Side-chain changes in a nanobody against Aquimarina dihydroorotase

The starting design is a 122-residue nanobody (VHH) that sits with its CDR2 and CDR3 loops against strands and neighboring loops of an Aquimarina dihydroorotase sequence, possibly a single domain of the protein. All structures and binding effects here are computed rather than measured, and may be mistaken.

Target sequence: MKKILIFALLSFFIAKGHGNTSNAQDPIEVGDILVIGKPSAQQYQHIHFPKTNFIIKKGGIPNYKSLIGERVIVTEVAQDKEGNRKITLKREDGRKFFNSISRVKINLEKALENKEVVLVR

Starting nanobody: QVQLVESGGGSAQPGGSLRLSCAVSGSTSNLLEAGWFRQAPGKQRELVARINLITGSTNYADSVKGRFTISRDNGWNTVYLQSNSLKPEDSAVYYCNVLKLPPGIPIADEYWGQGTQVTVSS

A model of the two together, with the target as the first chain:
Amino acid sequence: MKKILIFALLSFFIAKGHGNTSNAQDPIEVGDILVIGKPSAQQYQHIHFPKTNFIIKKGGIPNYKSLIGERVIVTEVAQDKEGNRKITLKREDGRKFFNSISRVKINLEKALENKEVVLVR
Amino acid sequence: QVQLVESGGGSAQPGGSLRLSCAVSGSTSNLLEAGWFRQAPGKQRELVARINLITGSTNYADSVKGRFTISRDNGWNTVYLQSNSLKPEDSAVYYCNVLKLPPGIPIADEYWGQGTQVTVSS
Repeated sequence: MKKILIFALLSFFIAKGHGNTSNAQDPIEVGDILVIGKPSAQQYQHIHFPKTNFIIKKGGIPNYKSLIGERVIVTEVAQDKEGNRKITLKREDGRKFFNSISRVKINLEKALENKEVVLVR
Repeated sequence: QVQLVESGGGSAQPGGSLRLSCAVSGSTSNLLEAGWFRQAPGKQRELVARINLITGSTNYADSVKGRFTISRDNGWNTVYLQSNSLKPEDSAVYYCNVLKLPPGIPIADEYWGQGTQVTVSS
């Protein structure tokens, strides 16, 4: 819905906001799409995926790097006391992460900074 | 910067097959995903199939599972949709799309083709 009707306008607004302030937050709302990037260390540091034991107990496969390039949808946006945005994500295709849980939380600013998630423009 | 050209559309009988192609040219480094979407008159555009260009993983809409197959060639220059067991409800304009991550920023760009018509007689 939002993507189809405003591609040109969204590109204009994103480029304008991106260039002008070091402290500006990118516009993130429920329904927005992100893509999972590479982990910034041996494991993801800013996406709070469940631990391997939990995934296995749920009958899932802890193949964390299989998510690189996969789309996710923002389901909740919250802000902590320090102003960091805590975002809840689900998979766009409706499947569970690792066949184990439907939602994960991220520290949005650090995940973007370290390219563990990327925005879709 | 990235150009997409669909081909292979046309008319088919129920139960027939078509192979759609999407030629991807221009600045083709750092592609994350490719996909096929379709839009019938009076309906919203819907996902048909997606392929993760990093892992090779595929995803299909329920309405096409077992009938359609998304694939890619070497070098990621062409993305295909093999469309078998076609039904009248598969009639639509089919669009290919790619997602590209430019270096240096965590923002991916989405690029779309102009579409190719598929018509399955009723």

Residues are numbered sequentially along each chain, not by an antibody scheme. The nanobody's Glu33 (CDR1) and Glu110 (CDR3) form salt bridges with target Arg71. In CDR2, Arg50 pairs with target Glu92, while Asn52, Ile54 and Thr55 meet the target stretch from Ser66 to Glu70. CDR3 lies along target Val118 to Arg121, held by backbone hydrogen bonds, nonpolar packing and a salt bridge from Asp109. Each variant is made from, and compared with, the best design so far.

E33L is predicted to destabilize the complex severely. The CDR1 glutamate pairs with target Arg71, and with leucine no reliable binding arrangement emerges. Leucine is similar in size but uncharged, so the lost salt bridge is the likely cause.

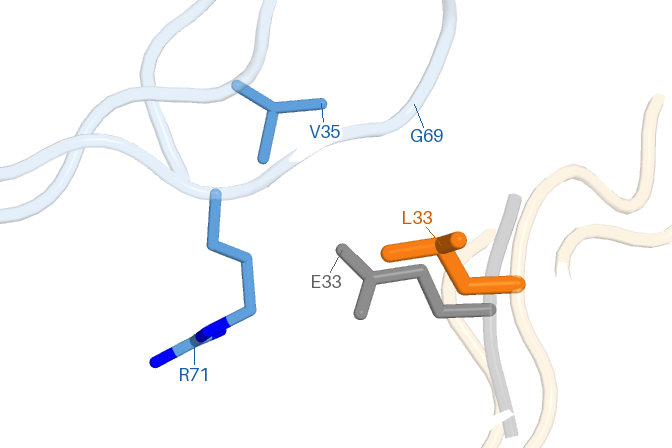
E33L near target Val35, Gly69 and Arg71, with the old side chain gray, the new one orange and target residues blue. In every panel, a dashed line is a polar contact in that particular model; a bond that most other predictions lack is treated as absent in the text.

E33Y+P106L also ranks far lower and yields no dependable model of the complex. Tyrosine removes the charge facing target Arg71, while leucine replaces a CDR3 proline that rests on target Leu112 and Val118 and bonds to the Leu119 backbone. The lost charge may be enough, but the two effects cannot be separated.

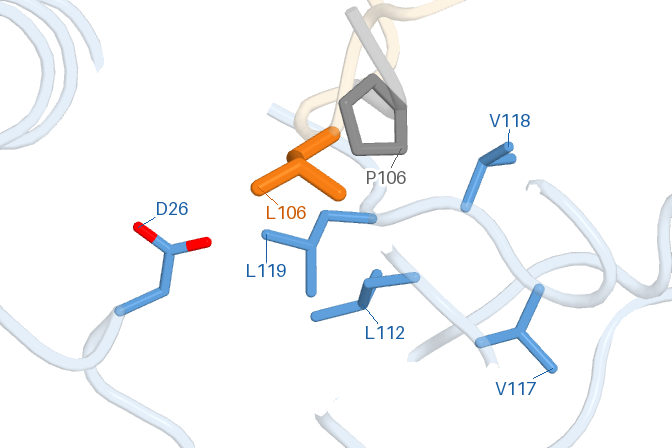
P106L, overlaid on the earlier design's pose, near target Leu112, Val118 and Leu119.

With N52Y, computed binding goes down sharply. Asn52 in CDR2 hydrogen-bonds to target Glu70 and the Ile68 backbone and lies against Gly69. The tyrosine variant cannot be placed with confidence, probably because its ring is too large for a site where a short amide reaches the main chain.

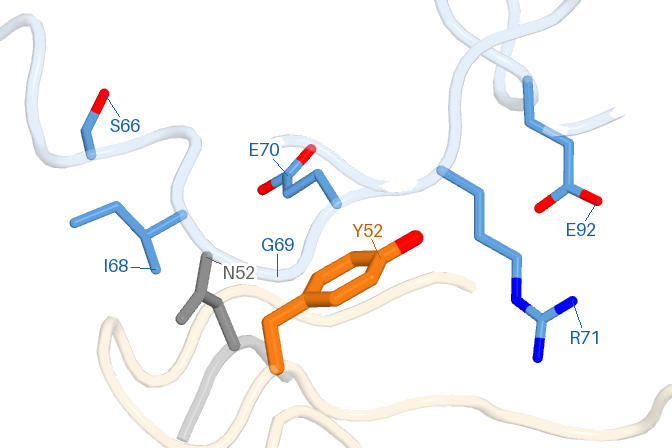
N52Y beside target Ile68, Gly69 and Glu70.

S57R is expected to enhance affinity and becomes the best design so far. The CDR2 serine only grazes target Glu70, whereas arginine lies against it and forms salt bridges with Glu70 and Asp93. Its reach and charge apparently outweigh any repulsion from target Arg91 and Arg95 nearby.

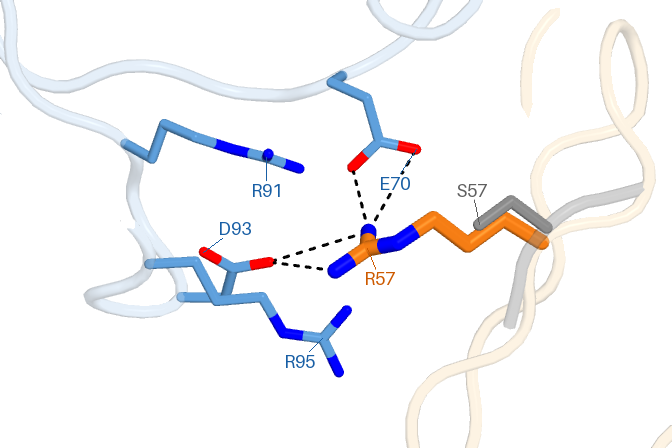
S57R among target Glu70, Arg91, Asp93 and Arg95.

A108Y is predicted to diminish binding greatly. Ala108 in CDR3 pairs its backbone with those of target Leu119 and Arg121, and the variant has no trustworthy bound structure. Tyrosine has the same backbone groups, so its bulk presumably keeps the chains from lying close enough.

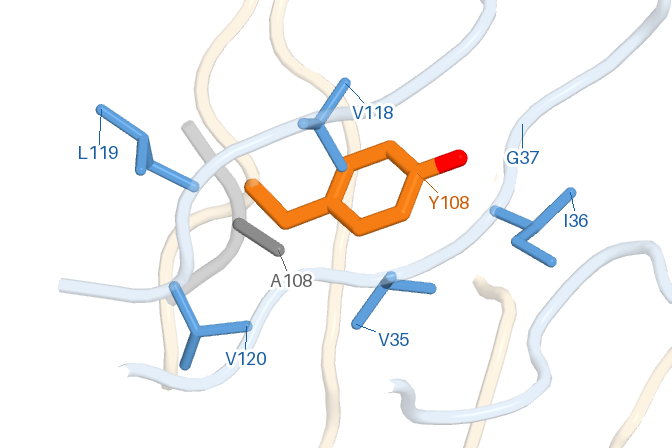
A108Y near target Val35, Leu119 and Val120.

P106H leaves computed binding essentially unchanged and is not kept. Like proline, histidine touches target Leu112 and keeps the backbone hydrogen bond to Leu119. It adds packing on Asp26 and Leu119 and a hydrogen bond to Asp26, without evident benefit. The proline ring therefore seems dispensable.

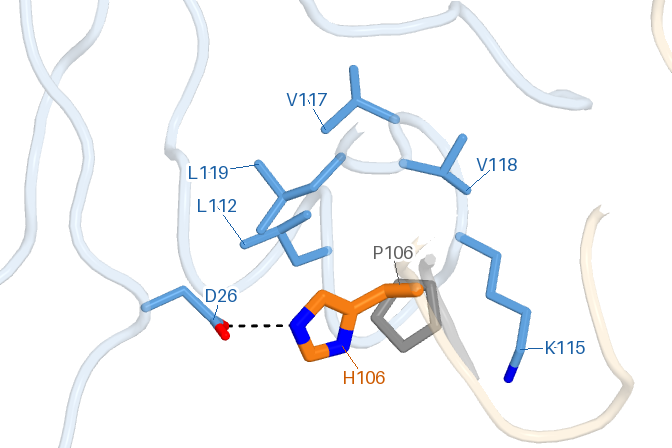
P106H near target Asp26, Leu112 and Leu119.

E33I+I54F is expected to reduce affinity markedly, and no convincing complex forms in the model. Position 33 again loses its salt bridge to target Arg71, and a larger ring replaces the CDR2 isoleucine that rests on target Ile68. Since an uncharged residue at 33 is costly by itself, this says little about Phe54.

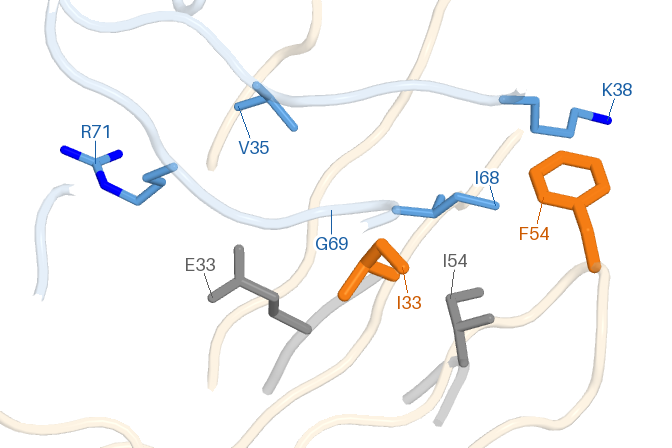
E33I+I54F near target Ile68, Gly69 and Arg71.

E33D is predicted to stabilize the complex and is carried forward alongside S57R. Aspartate keeps the salt bridge to target Arg71 on a shorter side chain, while the nanobody's Arg57 loses its bridge to target Asp93. These contacts do not explain the gain, although the series at position 33 suggests that negative charge is the main requirement.

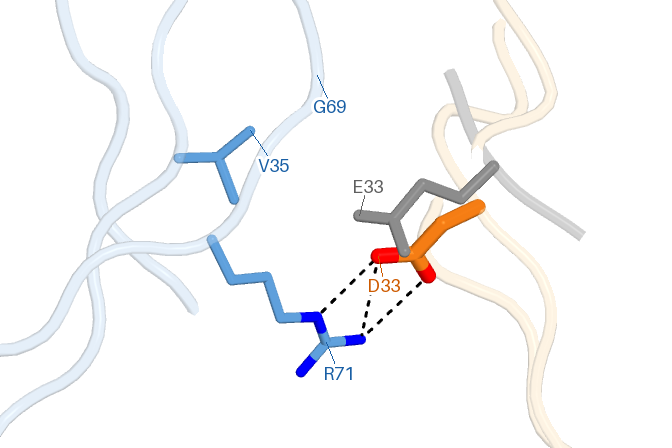
E33D near target Val35, Gly69 and Arg71.

L99Y ranks far below the best design so far. Leu99 in CDR3 sits against target Val120, and with tyrosine the nanobody's placement becomes uncertain. A long aromatic side chain with a polar tip probably fits this nonpolar contact poorly.

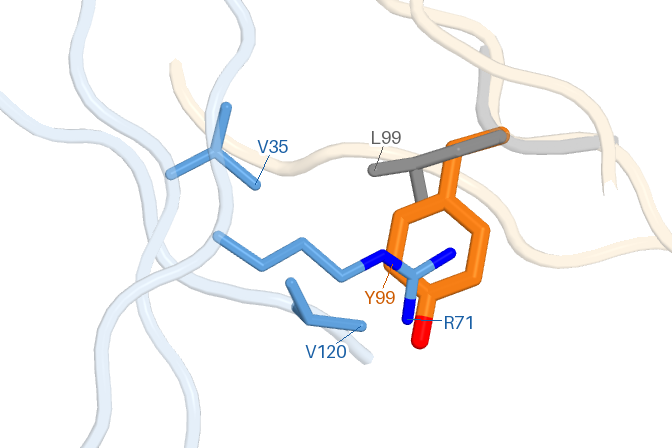
L99Y, overlaid on the earlier design's pose, near target Val35, Arg71 and Val120.

Computed binding goes down with R57G+E110D, and the nanobody shifts on the target. Arg57, which in the best design so far hydrogen-bonds to target Ser66 and lies near Arg91, gives way to a glycine with no lasting contact. Asp110 keeps the salt bridge to target Arg71 but loses the glutamate's packing on Val120. Either loss could contribute.

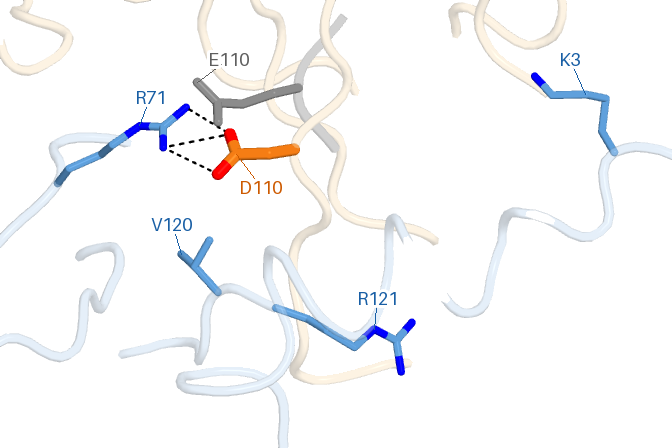
E110D near target Arg71, Val120 and Arg121.

L99Y+A108Q is predicted to destabilize the complex strongly, leaving no credible bound arrangement. It enlarges both the leucine on target Val120 and the alanine whose backbone pairs with target Leu119 and Arg121. L99Y alone ranks far lower too, so the glutamine's effect is unknown.

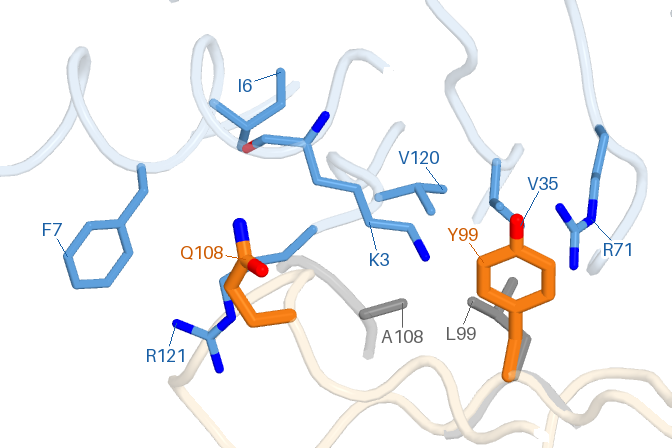
L99Y+A108Q, overlaid on the earlier design's pose, near target Val35, Arg71, Val120 and Arg121.

R50S brings a large drop in expected affinity. Arg50 in CDR2 lies against target Arg71, despite their like charges, and forms a salt bridge with Glu92. The serine variant has no well-defined position on the target, suggesting that the bridge and packing are worth more than relief from repulsion.

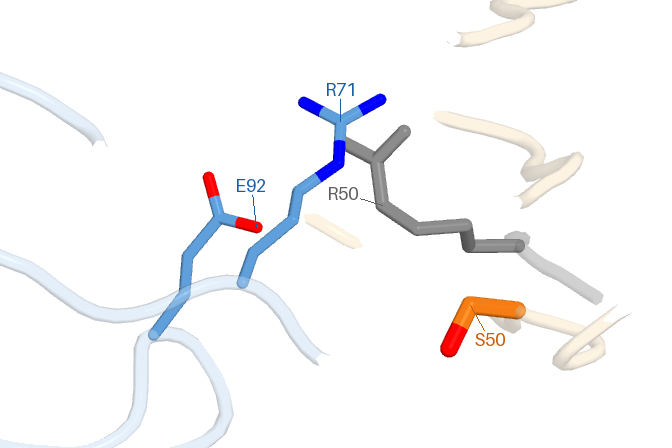
R50S beside target Arg71 and Glu92.

L99N is predicted to diminish binding substantially. Where leucine packs against target Val120, asparagine only brushes Val120 and Arg71, and the nanobody moves. Its Ala108 loses the backbone bond to target Arg121, and the salt bridges from Asp109 to Arg121 and Glu110 to Arg71 disappear. Together with L99Y, this suggests that leucine's shape and nonpolar surface hold CDR3 in place.

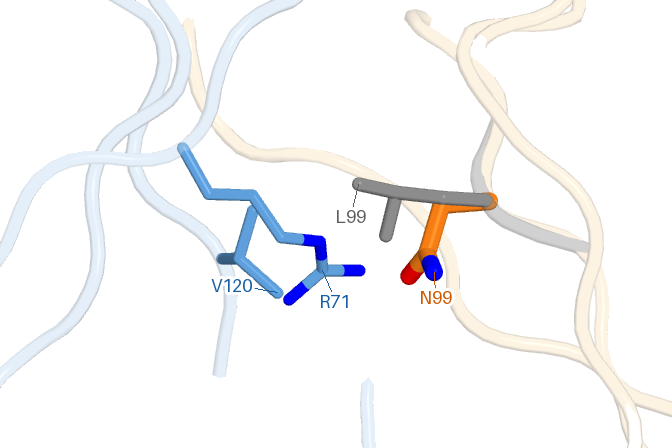
L99N, with the old nanobody overlaid on the new pose, near target Arg71 and Val120.

I107V ranks about level with the best design so far and is not adopted. The smaller valine retains this CDR3 position's packing on target Leu119 and Arg121 and also touches Ser22. Isoleucine's extra carbon appears to matter little.

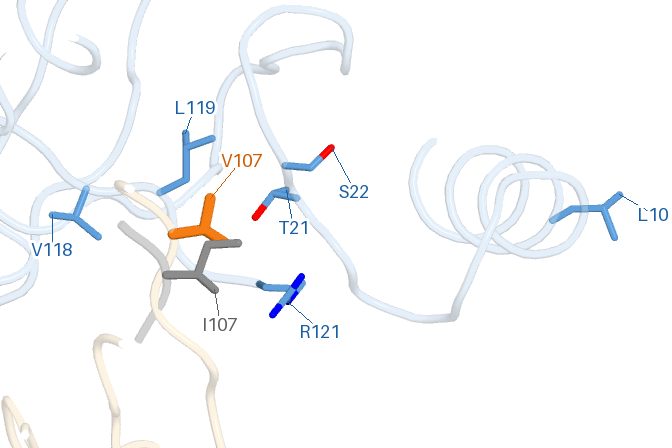
I107V near target Ser22, Leu119 and Arg121.

I105T+D109E is predicted to boost binding, and both CDR3 changes are kept. Neither isoleucine nor threonine at 105 makes a persistent target contact, and Glu109 forms the same salt bridge to target Arg121 as aspartate. The longer acid might reach it more comfortably, but the contacts do not account for the gain, and neither change is tested alone.

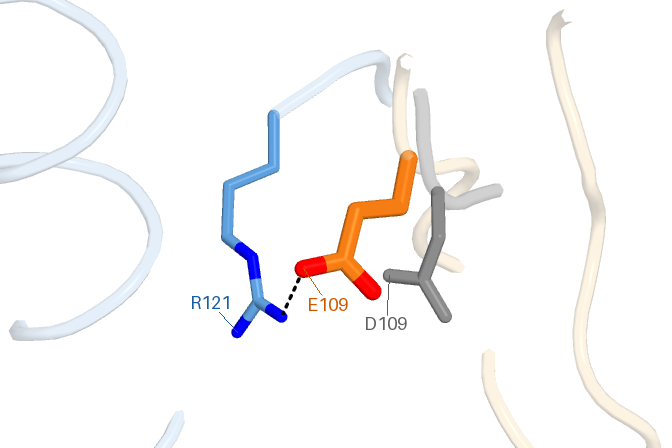
D109E beside target Arg121.

The best design overall carries E33D+S57R+I105T+D109E. It ranks far higher than the starting design, and its interface is modelled with confidence.

Final nanobody: QVQLVESGGGSAQPGGSLRLSCAVSGSTSNLLDAGWFRQAPGKQRELVARINLITGRTNYADSVKGRFTISRDNGWNTVYLQSNSLKPEDSAVYYCNVLKLPPGTPIAEEYWGQGTQVTVSS

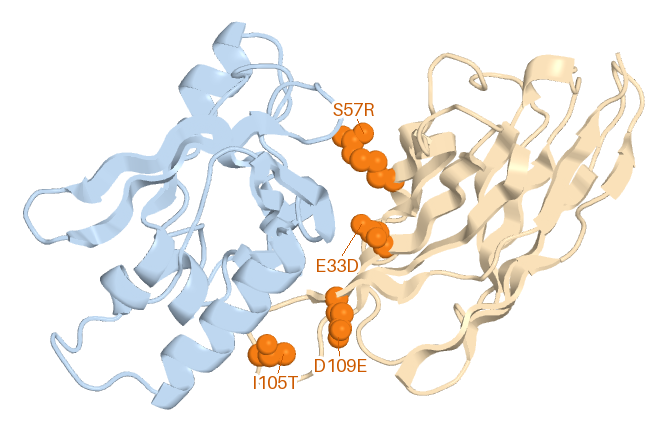
The final complex, with the target pale blue, the nanobody pale orange and side chains that differ from the start as orange spheres.

For this target, the predictions favor acidic nanobody residues facing its arginines: aspartate at 33 and glutamate at 110 for Arg71, and an acid at 109 for Arg121. In CDR2 they favor Arg50 for target Glu92 and the compact, hydrogen-bonding Asn52 for target Ile68 to Glu70. Arginine is also preferred at 57, where it rests on target Glu70 in the final model, although its polar partners vary between models.

In CDR3, the predictions favor leucine at 99 against target Val120 and a small residue at 108 that allows backbone pairing with target Leu119 and Arg121. Position 106 accepts proline or histidine, and 107 accepts isoleucine or valine. They argue against removing the charge at 33 or 50, placing a bulky aromatic ring at 52, 99 or 108, and putting a small polar side chain at 99.